User: The target is TrbI, a type-F conjugative transfer system protein: MTARDWMFILLANSVLTLGAVGLYHYLSIDRQIRIGVVDLASVYREKEQQFSKLVANGNATDDDRKKAVAAAQDFAKTLPAALASLSNECGCVVLLGNAVASRTAQVQDLTPLLRAKVGM
The starting minibinder is: RSYFFIILKKLLEALAKKGNEKLRRRIKQLVQRAFRVDFGQLVGVQDEEQQQQVQQLEKELVELEEEIEKE

This is the structural model for those sequences.
Amino acid sequence: MTARDWMFILLANSVLTLGAVGLYHYLSIDRQIRIGVVDLASVYREKEQQFSKLVANGNATDDDRKKAVAAAQDFAKTLPAALASLSNECGCVVLLGNAVASRTAQVQDLTPLLRAKVGM
Amino acid sequence: RSYFFIILKKLLEALAKKGNEKLRRRIKQLVQRAFRVDFGQLVGVQDEEQQQQVQQLEKELVELEEEIEKE
């Protein structure tokens, strides 16, 4: 075998190796452990304030009270499911409250997503 | 958990009878306490203080339902 044949073999192997490593690295980036933080207490406080405001309002109509009842039922049904779905959607471990001392690229705030899922 | 929501529904429906201002303030206080208790249950707090708060809330809600029925 000539020196040119050995150069082609080495080049081909190097290209295949670099391509495979690069492709594997690119695909594995999404497998990194990520952490999501949810301020659940703030979501509950906001919902409680909405109901307390309606309850204190002596001018509320029967339609307003029916809407509040429907919203409370929807919140009670959707909140546990929304919390469960956050982990699936972000591909991450979901933590309650502000348990993270500092935010990094591996930490994301899921509170807006939770609010959107419960209709806030 | 669904039990708490059912009681909250009854309280809001009772308020639709246009109860007096004292009734509105009491229901408001019970709503605020009920949300705190529900939050504790959702996050898994199971200490004795939480259980006492749940029992106290249930007792107060039953008492309020009885007062409304007398009207």
Where do they meet?

Expert: The site is largely helical and hydrophobic. The binder's first helix lies against target Val55, Val69 and Ala76, while its second runs from Val55 past Phe51 and Tyr44 to Leu40. All structures and binding effects here are computed, and none has been checked by experiment.

User: Does binding get worse or better with F35L?

Expert: Much worse, most likely. Binder Phe35 rests against target Tyr44, Lys47, Glu48 and Phe51, whereas the leucine variant has no reliable pose. The smaller side chain probably cannot fill the ring's place. The start remains the working design.

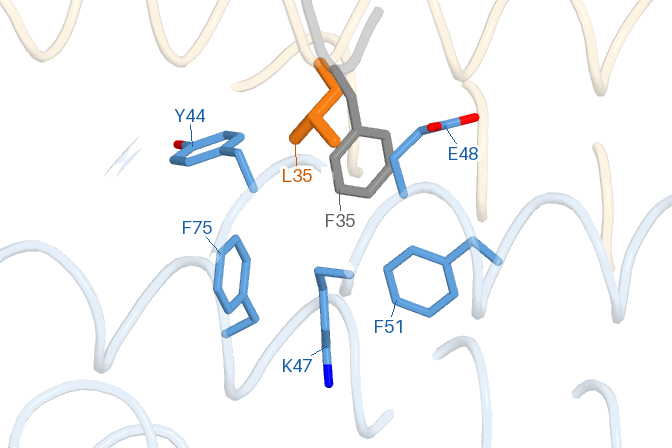
F35L overlaid on the earlier pose near target Tyr44 and Phe51, with the old side chain gray, the new one orange and target residues blue. Only one of the repeated predictions is pictured each time, with dashes for its possible hydrogen bonds; some don't hold up in repeat predictions, and the text doesn't count them.

User: Is F5Y+L8Y+L12M worth pursuing?

Expert: Yes, it is predicted to bind better and becomes the working design. Binder Leu8 has no steady contact, but Tyr8 reaches target Phe51, Val55, Ala68, Val69 and Ala72, hydrogen-bonding to Phe51's backbone. Binder position 5 shifts from Ala76 to Val69, Ala72 and Gln73, and position 12 trades Val55 for Arg65. Tyr8 looks important, though the mutations arrive together.

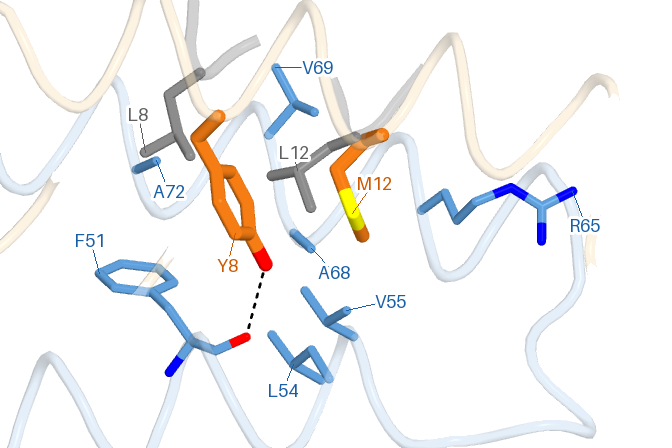
L8Y and L12M with target Phe51, Val55, Arg65 and Val69.

User: Describe how Q32R+F39R+L42A+V43P binds compared with the working design.

Expert: Far more weakly, by prediction, with no dependable pose. In the working design, binder Gln32 meets target Glu48, Phe39 and Leu42 cover Leu40 and Tyr44, and Val43 grazes Leu96. Added charge, lost bulk or a helix-disrupting proline could each be responsible.

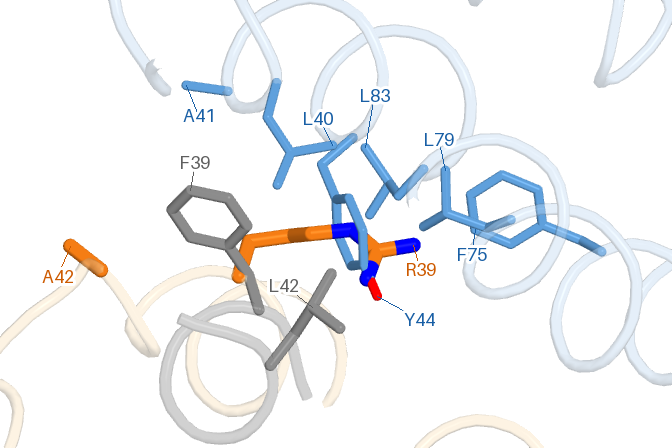
F39R and L42A overlaid on the earlier pose near target Leu40 and Tyr44.

User: Gain, loss or no change from F4E+Y5L+I27S+F39M?

Expert: A large predicted loss, with no trustworthy placement. Binder Phe4 and Ile27 normally touch target Phe51 and Val55, which polar replacements may suit poorly. The rings at binder positions 5 and 39 also disappear, so the cause is unresolved.

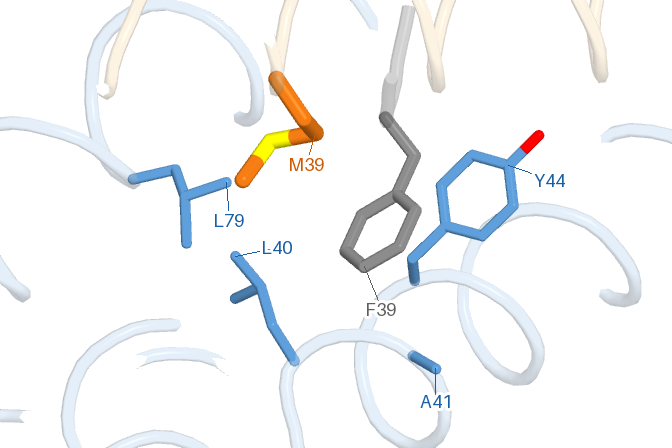
F39M with target Leu40, Ala41 and Tyr44.

User: Is F4M+G19N+F39Y+L42M a poorer binder than the working design?

Expert: No, it models as a better one and takes over. Binder position 4 switches from target Phe51 to Phe75, and Tyr39 keeps the old ring's contacts with Leu40, Ala41 and Tyr44. Met42 spreads lightly from Leu40 and Tyr44 to Leu79, Pro80 and Leu83, while Asn19 brushes Gly58 and Arg65. Flexible methionines may fit these greasy surfaces well, but no mutation is isolated.

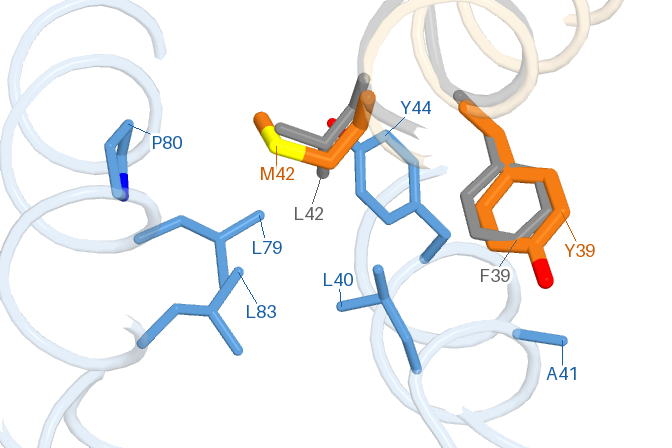
F39Y and L42M with target Leu40, Tyr44 and Leu83.

User: Does L15F+Y39E+M42R make binding worse or better?

Expert: Worse, most likely. Binder Phe15 adds target Val55 to its Arg65 contact, but Glu39 loses Leu40, and Arg42 lies against Leu40 and Leu83. Charges on this hydrophobic patch plausibly cost more than the new contact provides.

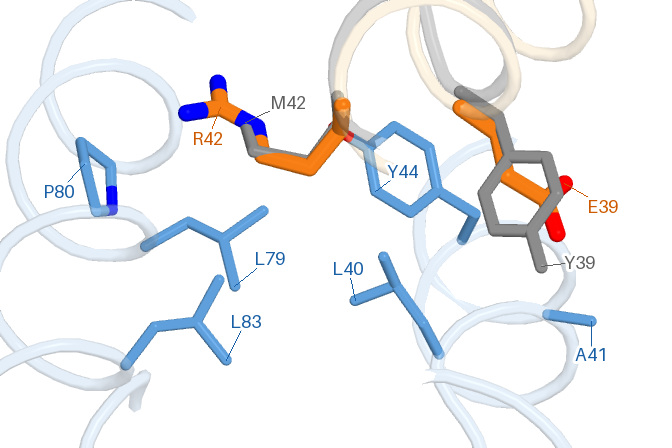
Y39E and M42R with target Leu40, Tyr44 and Leu83.

User: Is D38L worth pursuing?

Expert: No, its predicted binding is far worse. Binder Asp38 hydrogen-bonds to target Tyr44, while leucine keeps the touch but cannot form the bond. With only one mutation involved, this suggests that the position needs a polar partner for the tyrosine hydroxyl.

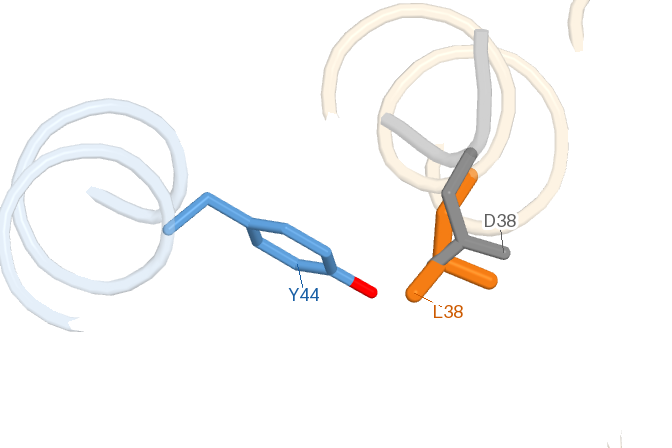
D38L beside target Tyr44.

User: How does Y5H+M12L+F35Q+V43I compare with the working design?

Expert: It is expected to bind far more weakly and has no convincing pose. The mutations alter binder residues facing target Ala72, Val69, Phe51 and Leu96, respectively. Removing the Phe35 ring is a likely contributor, given F35L.

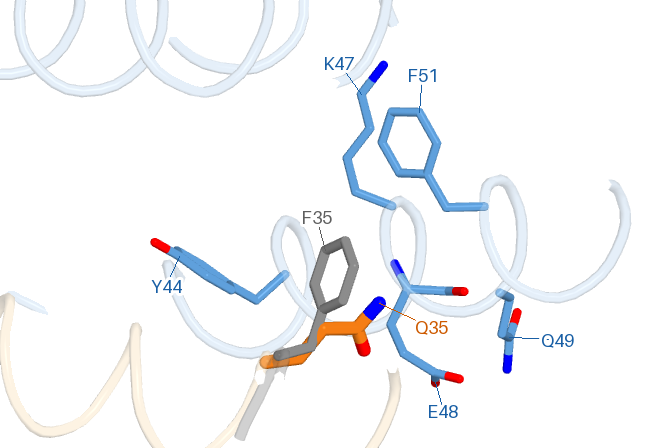
F35Q overlaid on the earlier pose near target Tyr44, Glu48 and Phe51.

User: Gain, loss or no change from M4T+R24K+I27L+Y39A?

Expert: A large loss in the model, leaving the placement uncertain. Threonine and alanine offer less surface where binder Met4 meets target Phe75 and Tyr39 meets Leu40 and Tyr44. The subtler swaps, facing target Gly58 and Val55, may also matter.

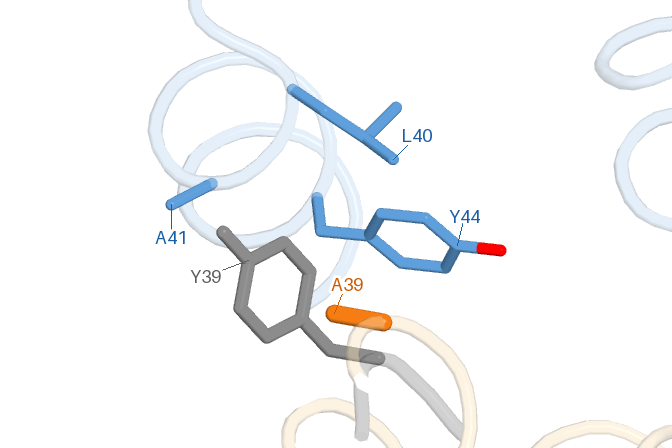
Y39A with target Leu40, Ala41 and Tyr44.

User: Is R24L+D38I+Y39F a poorer binder?

Expert: Yes, much poorer by prediction, without a credible pose. Binder Arg24 normally meets target Ala56 and Gly58, and Phe39 already fits in earlier designs. Suspicion falls mainly on Ile38, which, like leucine, cannot hydrogen-bond to target Tyr44.

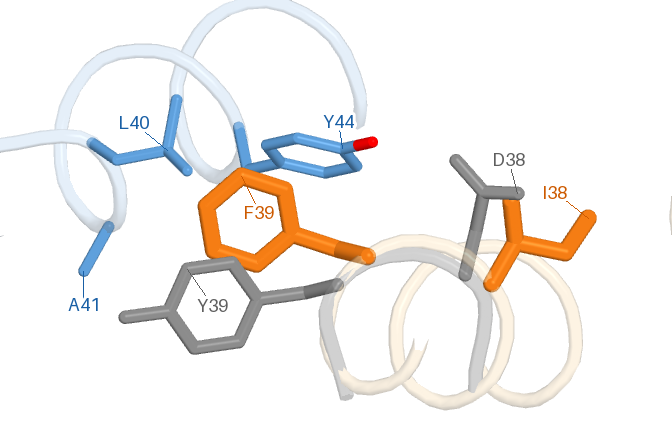
D38I and Y39F overlaid on the earlier pose near target Leu40 and Tyr44.

User: Is binding worse or better with R1Q?

Expert: Better, most likely, and this becomes the working design. Neither arginine nor glutamine at the binder's tip holds a steady target contact here, so the contacts do not explain the gain.

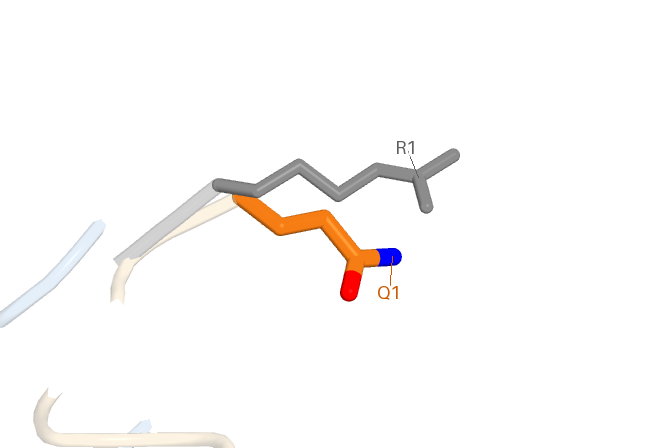
R1Q, with no target residue close enough to show.

User: Is Y5Q+K9I+Y39I worth pursuing?

Expert: No, it is predicted to bind far worse and cannot be placed reliably. It removes the binder rings covering target Ala72 and Gln73 at one end and Leu40 and Tyr44 at the other, plausibly weakening both regions. It also replaces binder Lys9 beside target Val69.

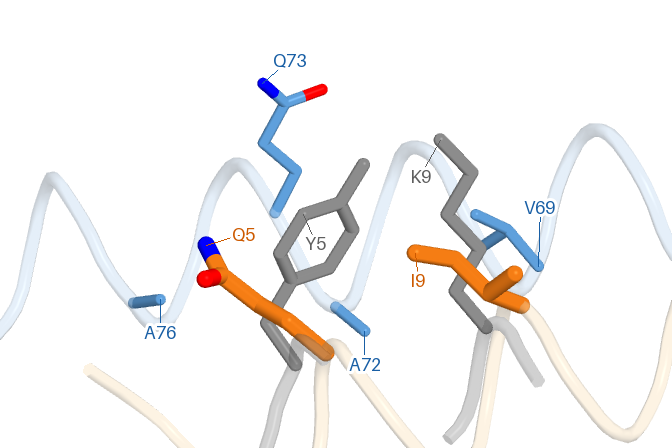
Y5Q and K9I overlaid on the earlier pose near target Val69, Ala72 and Gln73.

User: Describe how Y5F+L15E+F35I+D38Y binds relative to the working design.

Expert: Far more weakly in the model, with its pose unresolved. Binder position 5 stays aromatic, but Glu15 puts a charge where leucine meets target Val55. Both Phe35 and Asp38 are also replaced, and each has proved sensitive alone in the predictions.

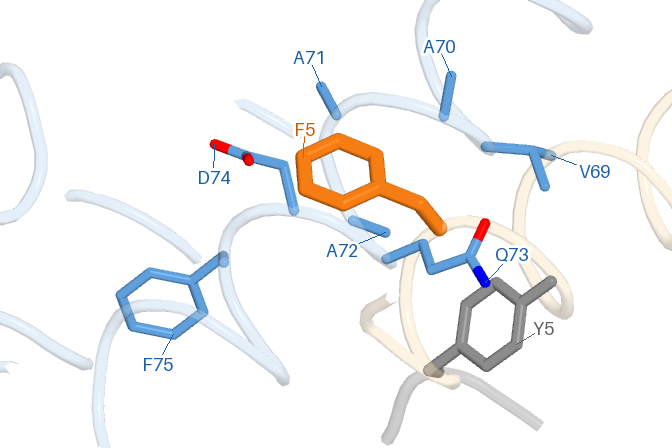
Y5F overlaid on the earlier pose near target Val69, Ala72 and Gln73.

User: Gain, loss or no change from Y8A+K9R+L15Q+R24A?

Expert: A large computed loss. Binder Ala8 keeps only target Val69, giving up Phe51, Ala68, Ala72 and the backbone hydrogen bond. Binder Arg9 merely grazes Val69, while Gln15 and Ala24 have no steady contacts. This fits an anchoring role for Tyr8 without proving it.

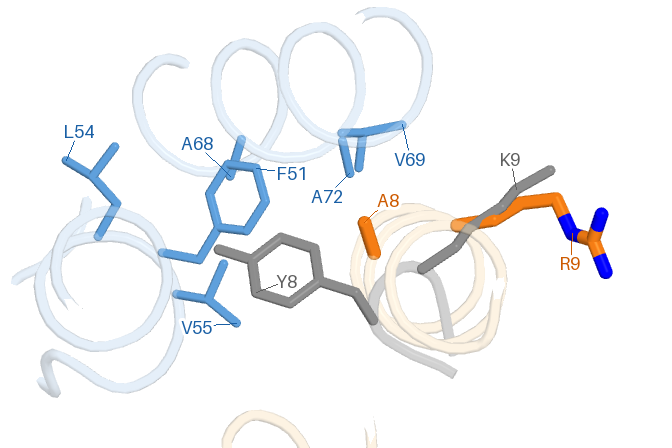
Y8A and K9R with target Phe51, Val69 and Ala72.

User: Is Y3F+A16S+L23V a poorer binder?

Expert: No, it is predicted to be better and becomes the working design. Binder positions 3 and 23 have no steady target contacts before or after, and Ser16 skims target Asp62 and Arg65 just as alanine does. These contacts leave the improvement unexplained.

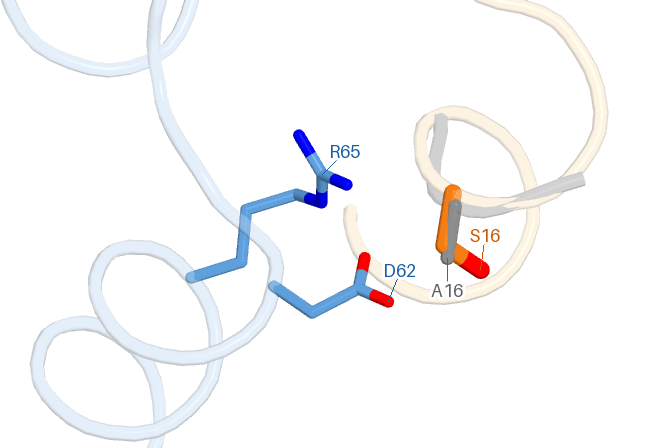
A16S with target Asp62 and Arg65.

User: Does binding get worse or better with F35Y?

Expert: Much worse, most likely. Binder Tyr35 still meets target Tyr44, Lys47, Glu48 and Phe51, but the first helix's contacts change: Tyr8 loses its hydrogen bond, Met4 leaves target Phe75 and Tyr5 leaves Ala72. The extra hydroxyl may crowd the site, and new contacts elsewhere apparently do not compensate.

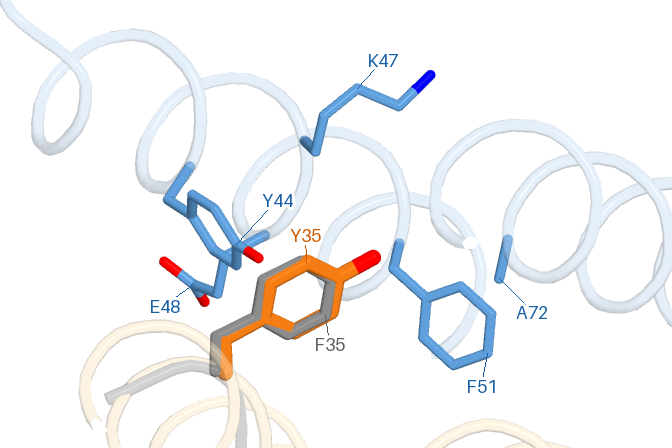
F35Y with target Tyr44, Lys47, Glu48 and Phe51.

User: Which design is best overall?

Expert: The one combining F5Y+L8Y+L12M, F4M+G19N+F39Y+L42M, R1Q and Y3F+A16S+L23V. It has a confidently modeled interface and far better predicted binding than the start.
Its sequence is: QSFMYIIYKKLMEALSKKNNEKVRRRIKQLVQRAFRVDYGQMVGVQDEEQQQQVQQLEKELVELEEEIEKE

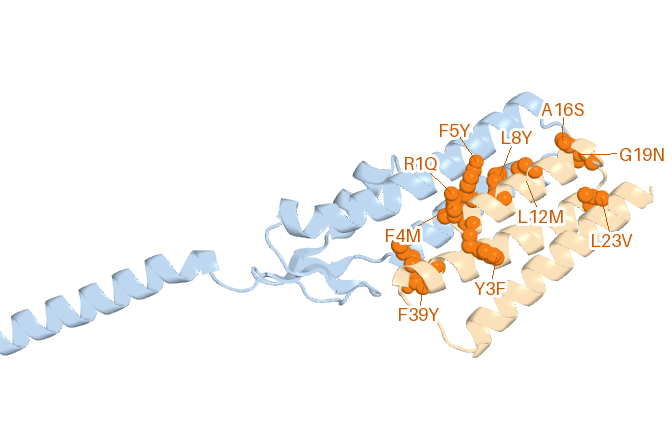
The final complex, with the target pale blue, the binder pale orange and side chains that differ from the start as orange spheres.

User: What does this target want from a binder?

Expert: The predictions favor hydrophobic coverage with well-placed hydrogen bonds. The clearest preferences are binder Phe35, against target Tyr44 and Phe51, and Asp38, bonded to Tyr44.

Evidence from combined mutations also favors binder Tyr8 reaching target Phe51's backbone, and aromatic rings at binder positions 5 and 39, facing Ala72 and Leu40 respectively. Nonpolar side chains suit binder position 4 against target Phe75, positions 12, 15 and 27 around Val55, and position 42 against Tyr44 and Leu83.

The models argue against leucine or even tyrosine at binder position 35, and against a hydrophobic replacement at 38. More tentatively, they discourage shrinking Tyr8 or placing charges at 39 and 42.